Student: The target is an acyl carrier protein from Streptomyces: METVYQMMATTLSEHFGVPEDHIHPDATFEELDVDSLARAEMLAVVEGRLKVTLDQEPGGLTLGEAAARIERLLAGGTGGAATAAAPPPGTGPASLPGPLL

The starting antibody Fv, numbered sequentially along each chain, is: VH: EVQLQESGPSLVKPSQTLSLTCSVTGDSVTSNVWSWIRKFPGNKLEYMGYINYIGDTGYHPSLKSRISITRDTSKNQYYLQLNSVTTEDTATYYCASELDDVWGAGTTVTVSS VL: DIVLTQSPATLSVTPGDSVSLSCRASQSVYRVLHWYQQKSHESPRLLIKYATKSDSGIPSRFSGSGSGTDFTLSINSVETEDFGMYFCQQDYKQLDTFGGGTKLEIK

Tutor: All structures and binding effects here are computed estimates that experiments would need to confirm.

Student: Up, down or flat: how does heavy Y50E affect binding?

Tutor: Down, by prediction. The tyrosine in CDR-H2 rests against target K51. Glutamate might seem a natural partner for lysine, but the variant has no reliable pose, so contacts can't explain the drop. The starting sequence remains the working design.

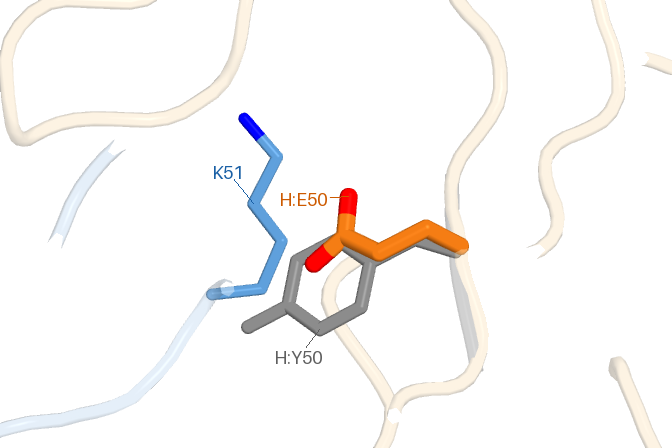
Heavy Y50E, overlaid on the earlier pose near target K51, with the old side chain gray, the new one orange and the target blue. The close-ups each come from a single predicted structure, whose polar contacts are dashed; the text counts only contacts that most of the models share.

Student: I'm worried heavy N52L might wreck binding. Should I be?

Tutor: Yes, binding is predicted to worsen. This CDR-H2 asparagine hydrogen-bonds to the backbone of target K51, which a leucine side chain cannot do. That is a plausible cause, though the variant's pose is uncertain. N52 stays.

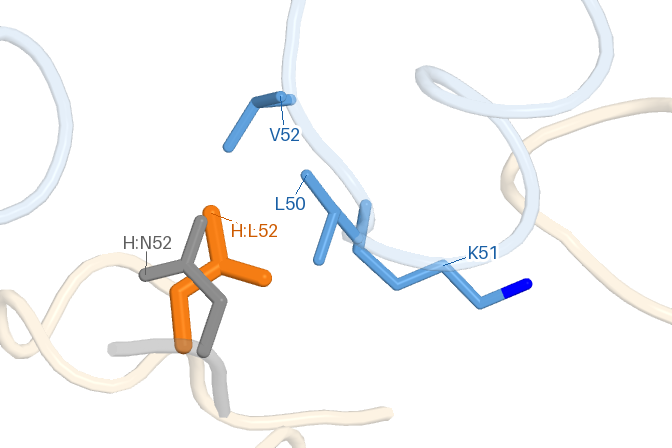
Heavy N52L, overlaid on the earlier pose near target L50, K51 and V52.

Student: Could heavy Y53F boost affinity?

Tutor: Yes, the predictions say so. Both rings lie against target L50 and L74, although the pose shifts. Shedding the hydroxyl probably suits these greasy leucines. The swap enters the working design.

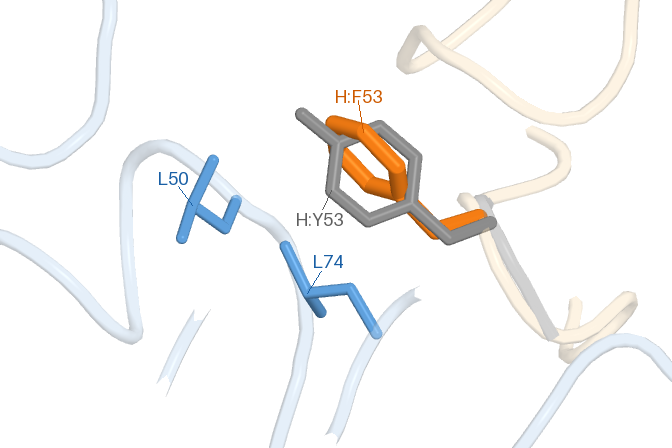
Heavy Y53F near target L50 and L74, with the old binder overlaid on the new pose.

Student: Does heavy I54F weaken binding?

Tutor: No, it is predicted to strengthen it. Isoleucine rests on target G77, while phenylalanine also reaches V52, L73 and L74, apparently covering more of that hydrophobic patch. As the pose adjusts, heavy E98 gains a backbone hydrogen bond with target R49, and heavy L99 leaves target M7. F54 carries forward.

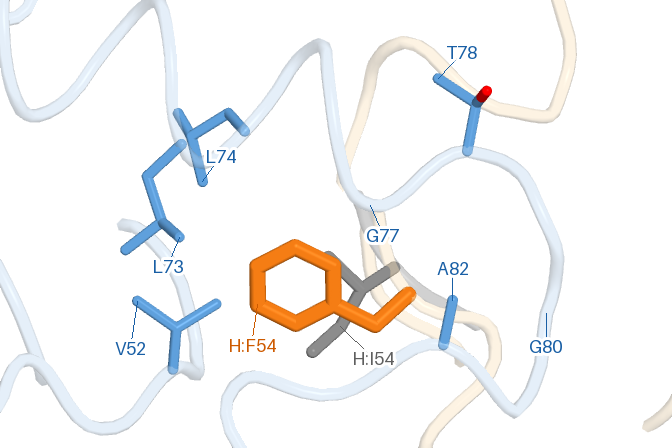
Heavy I54F with target V52, L73, L74 and G77.

Student: Quick question: does heavy L99F make it bind better?

Tutor: No, predicted binding is far worse. This CDR-H3 leucine sits against target M1, R49 and L50, and its backbone hydrogen-bonds with that of target E2. A rigid ring may not fit there, but no trustworthy pose emerges to show it. Leucine stays.

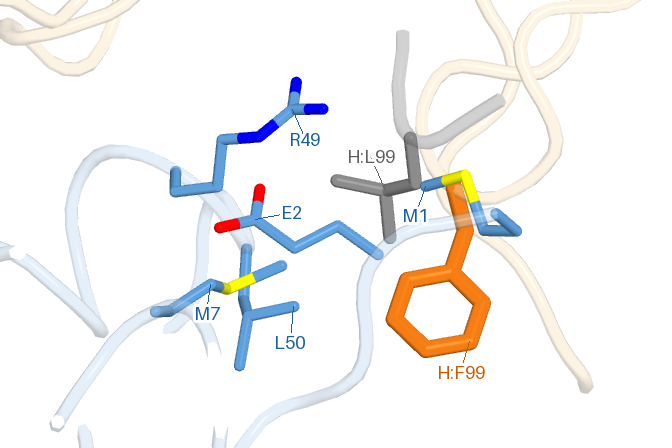
Heavy L99F with target M1, E2, M7, R49 and L50.

Student: Up, down or flat for light R31F?

Tutor: Up, as computed. The CDR-L1 arginine makes a salt bridge to target E14 and a hydrogen bond to its backbone. Phenylalanine gives those up but spreads over target T11, E14, H15 and V45, and that broader cover may be worth more than the charge pair. In the shifted pose, light Y50 also hydrogen-bonds to target R49, and light D91 pairs with target K51. The swap is kept.

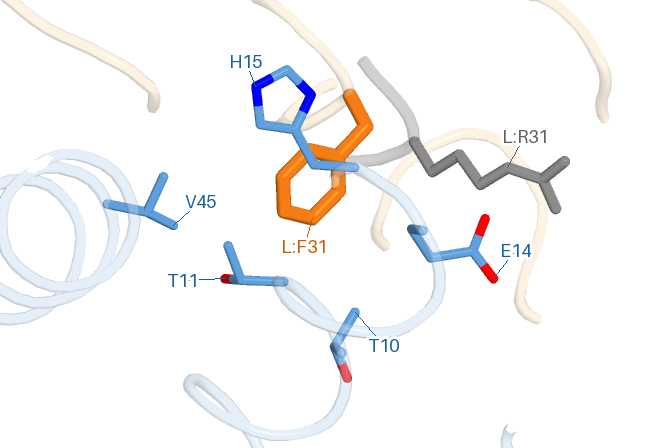
Light R31F with target T11, E14, H15 and V45.

Student: Should I worry that heavy F54V might wreck binding?

Tutor: Yes, a large drop is predicted. The ring touches target V52, L74 and G77, whereas valine keeps only G77 and seems too short to span the patch. Light K49 also loses its salt bridge with target E2. F54 stays.

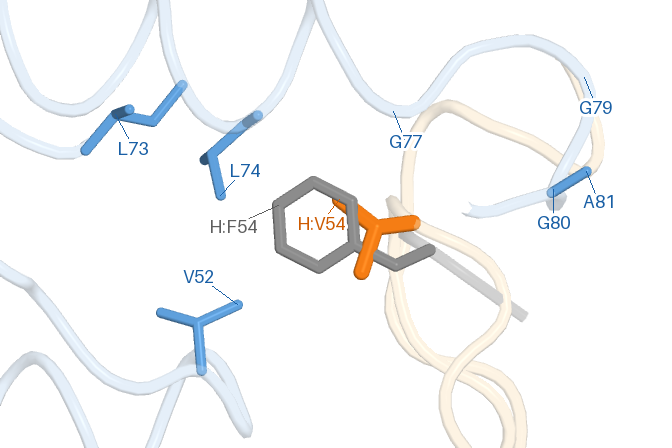
Heavy F54V with target V52, L74 and G77.

Student: Could light Y92W raise affinity?

Tutor: No, predicted binding stays level. The CDR-L3 tyrosine only grazes target V45 and G48, while tryptophan settles against A44 and V45. The closer contact brings no clear benefit, so the working design keeps tyrosine.

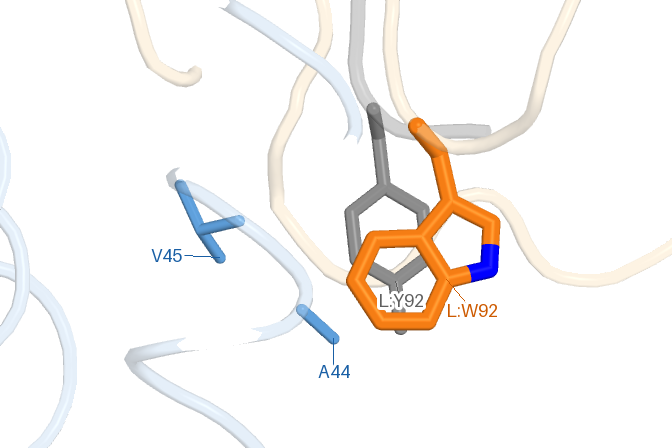
Light Y92W with target A44 and V45.

Student: Does heavy D56Q weaken binding?

Tutor: No, it looks unaffected in the predictions. This CDR-H2 aspartate has no lasting target contact, and glutamine merely brushes target L96, so little seems to be at stake. D56 stays.

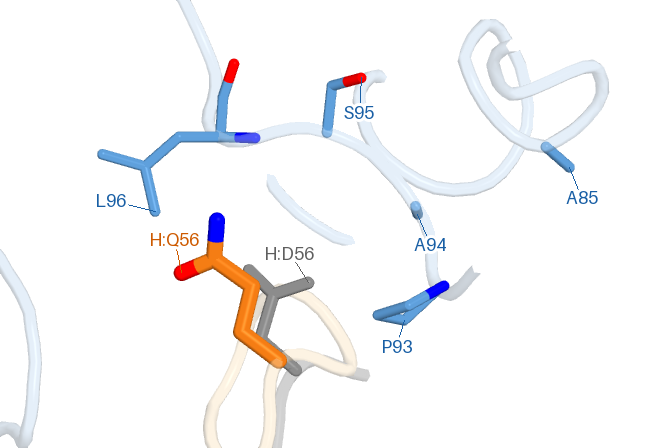
Heavy D56Q near target residues P93 to L96.

Student: Does heavy Y50Q make it bind better?

Tutor: No, computed binding is about the same. Glutamine leans on target K51 as tyrosine does. The ring therefore seems dispensable, and glutamate's earlier trouble may lie in its charge. Tyrosine is retained.

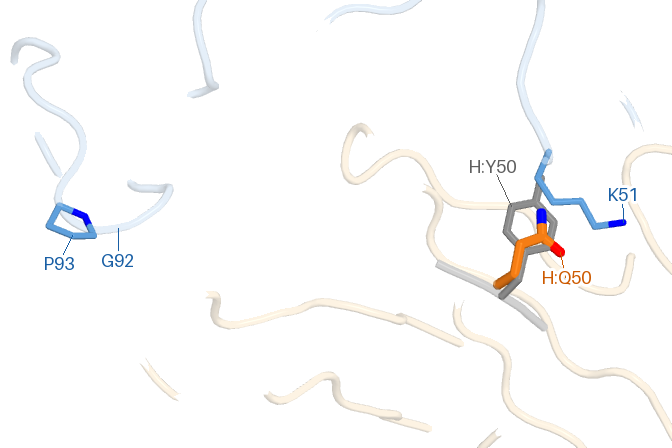
Heavy Y50Q with target K51, G92 and P93.

Student: Up, down or flat for heavy N32D, light Y30L and light T52S together?

Tutor: Up, by prediction. Heavy 32, in CDR-H1, goes from skimming target M1 to resting on it. Light L30 keeps the tyrosine's contact with target H15. Light 52, in CDR-L2, trades a hydrogen bond to target E14 for a faint touch.

Elsewhere, heavy F53 gains contact with target L50 and light Y92 with target V45, while the links from heavy D100 to the target M1 backbone and from light D91 to target K51 break. No single swap can take the credit, and all three carry forward.

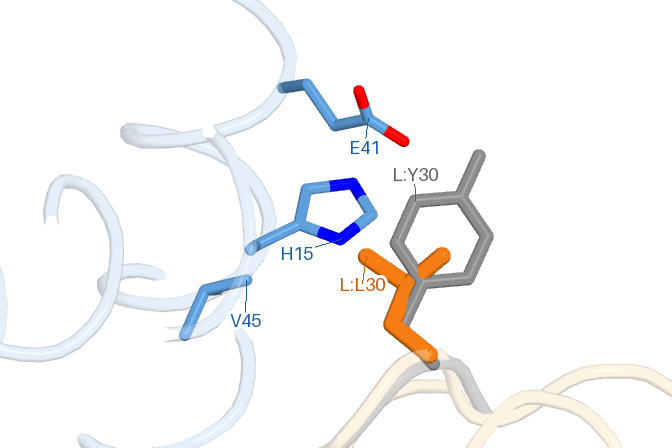
Light Y30L with target H15, E41 and V45.

Student: I'm worried heavy F54I might hurt binding. Should I be?

Tutor: Yes, it is expected to worsen. Isoleucine keeps target L73, L74 and G77 but misses V52, and heavy L99 loses its backbone bond with target E2. The ring's reach still seems to matter in this updated design, so F54 stays.

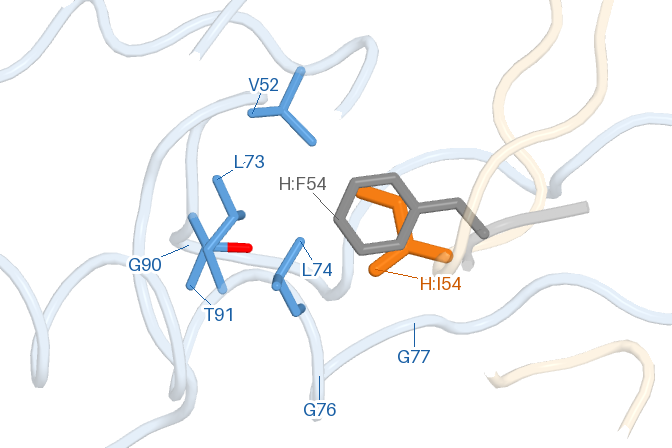
Heavy F54I with target V52, L73, L74 and G77.

Student: Could heavy F54Y boost affinity?

Tutor: No, modelled binding stays level. Tyrosine keeps target V52, L73 and L74, lets go of G77, and hydrogen-bonds to the backbones of L73 and L74. Those bonds may only repay the cost of taking its hydroxyl out of water. Phenylalanine remains.

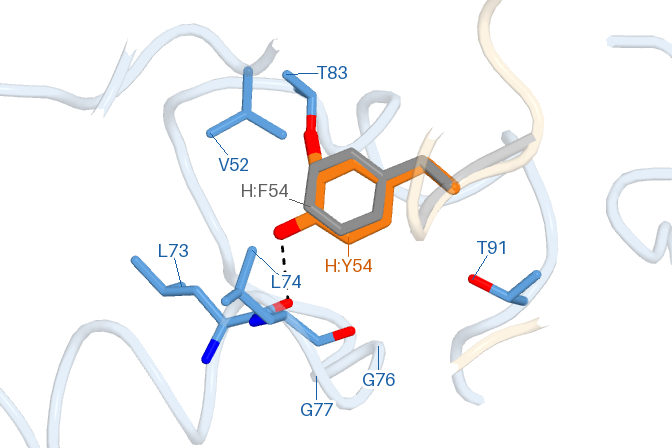
Heavy F54Y with target V52, L73, L74 and G77.

Student: Does light V32S weaken binding?

Tutor: No, predicted binding strengthens. Valine presses on target V45, which serine hardly reaches, but the neighbors rearrange. Light L30 moves from target H15 to V45, light F31 exchanges target T10 and E14 for F16, and light H34 hydrogen-bonds to target R49. A smaller residue may give CDR-L1 room to settle. S32 joins the working design.

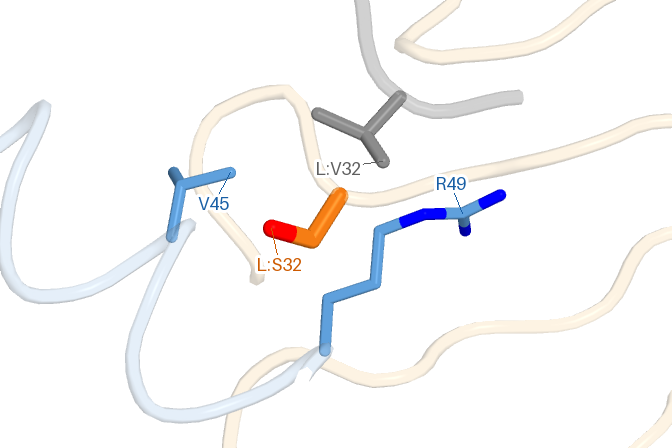
Light V32S with target V45 and R49.

Student: Quick question: does heavy F54P improve binding?

Tutor: No, it is predicted to bind far worse. Proline keeps target G77, touches L74 and makes a backbone hydrogen bond with T78, but loses V52. Heavy E98 loses its salt bridge to target R49, though heavy D101 gains one, and heavy L99 loses its bond to target E2. Proline lacks the ring's reach and may also distort the loop. F54 stays.

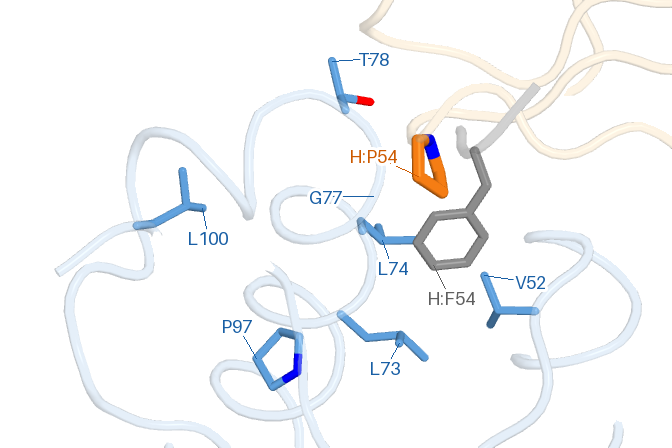
Heavy F54P with target V52, L74, G77 and T78.

Student: Up, down or flat for heavy L99W?

Tutor: Down, in the predictions. Tryptophan keeps leucine's contacts with target M7 and L50, still bonds to the E2 backbone, and extends over M1 through V4 and L74. However, heavy E98 and light H34 both lose hold of target R49. The extra bulk probably disrupts that polar network, so leucine stays.

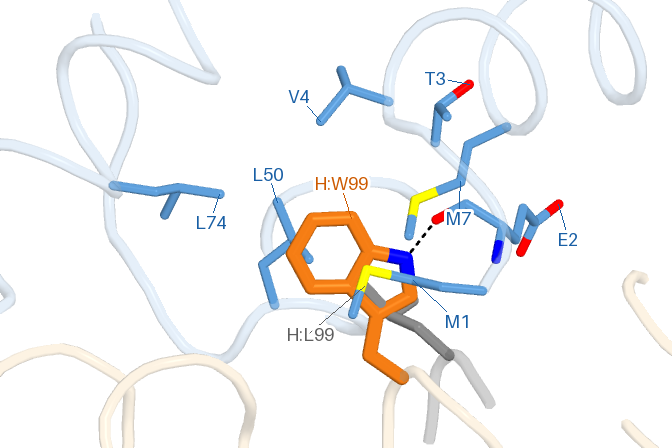
Heavy L99W with target M1 through V4, M7, L50 and L74.

Student: Should I worry about light Q94K?

Tutor: No, it is predicted to leave binding alone. Neither side chain at this CDR-L3 position makes steady contact, so the new charge has no evident partner. Q94 stays.

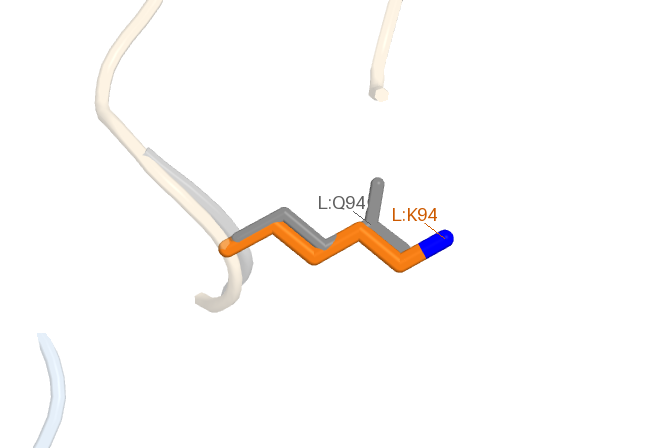
Light Q94K, with the old binder overlaid on the new pose and no target residue close enough to draw.

Student: Could heavy F54L, light F31Q and light Q94K together boost affinity?

Tutor: No, they are predicted to reduce it. Heavy L54 keeps target G77 and exchanges V52 for L74. Light Q31 keeps target H15 and gains E14, but abandons T11, F16 and V45. Light 94 still makes no steady contact. Light K49 also loses target E2, and light Y50 and S52 lose hydrogen bonds with target H15.

Since Q94K alone is neutral, the lost rings are the likely cause, though their shares can't be separated. None of these swaps is kept.

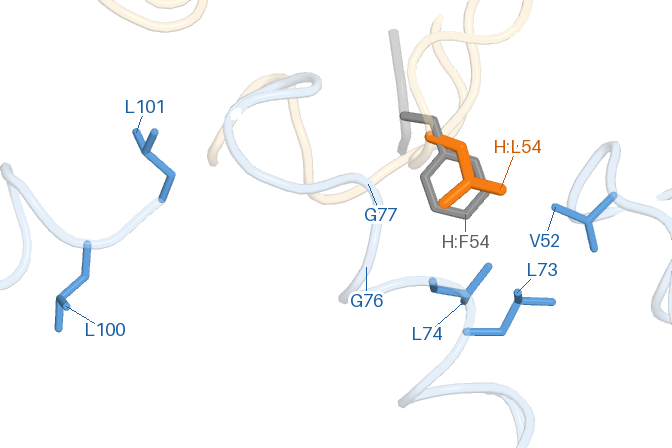
Heavy F54L with target V52, L73, L74 and G77.

Student: Which design comes out best?

Tutor: The working design after the light V32S round, predicted to bind far better than the start. It carries heavy N32D, Y53F and I54F, plus light Y30L, R31F, V32S and T52S.

Its sequence is: VH: EVQLQESGPSLVKPSQTLSLTCSVTGDSVTSDVWSWIRKFPGNKLEYMGYINFFGDTGYHPSLKSRISITRDTSKNQYYLQLNSVTTEDTATYYCASELDDVWGAGTTVTVSS VL: DIVLTQSPATLSVTPGDSVSLSCRASQSVLFSLHWYQQKSHESPRLLIKYASKSDSGIPSRFSGSGSGTDFTLSINSVETEDFGMYFCQQDYKQLDTFGGGTKLEIK

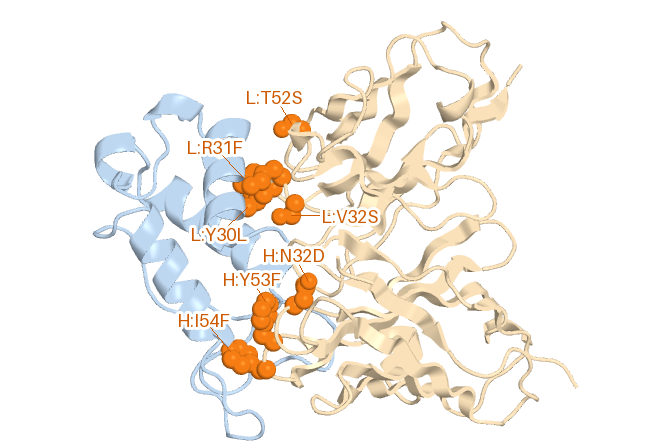
The final complex, with the target pale blue, the binder pale orange and the changed side chains as orange spheres.

Student: So what does this target want from a binder?

Tutor: The predictions favor aromatic cover on two patches. Heavy F53 and F54 lie over target L74, V52 and G77, with tyrosine an equal alternative at 54. Light F31 covers target T11, H15, F16 and V45, beside light L30 and a small serine at light 32. Heavy 99 does best as leucine, against target M7 and L50.

They also favor polar partners for the target's charges. Target R49 is held by heavy E98 and light H34, Y50 and D91. Target K51 pairs with light D96 and offers its backbone to heavy N52, while target E2 pairs with light K49.

They disfavor aliphatic residues or proline at heavy 54, aromatic bulk at heavy 99, glutamate at heavy 50 and leucine at heavy 52. The swaps at heavy 56 and light 92 and 94 make little difference, and extra contact can be a poor trade when it costs the network around target R49.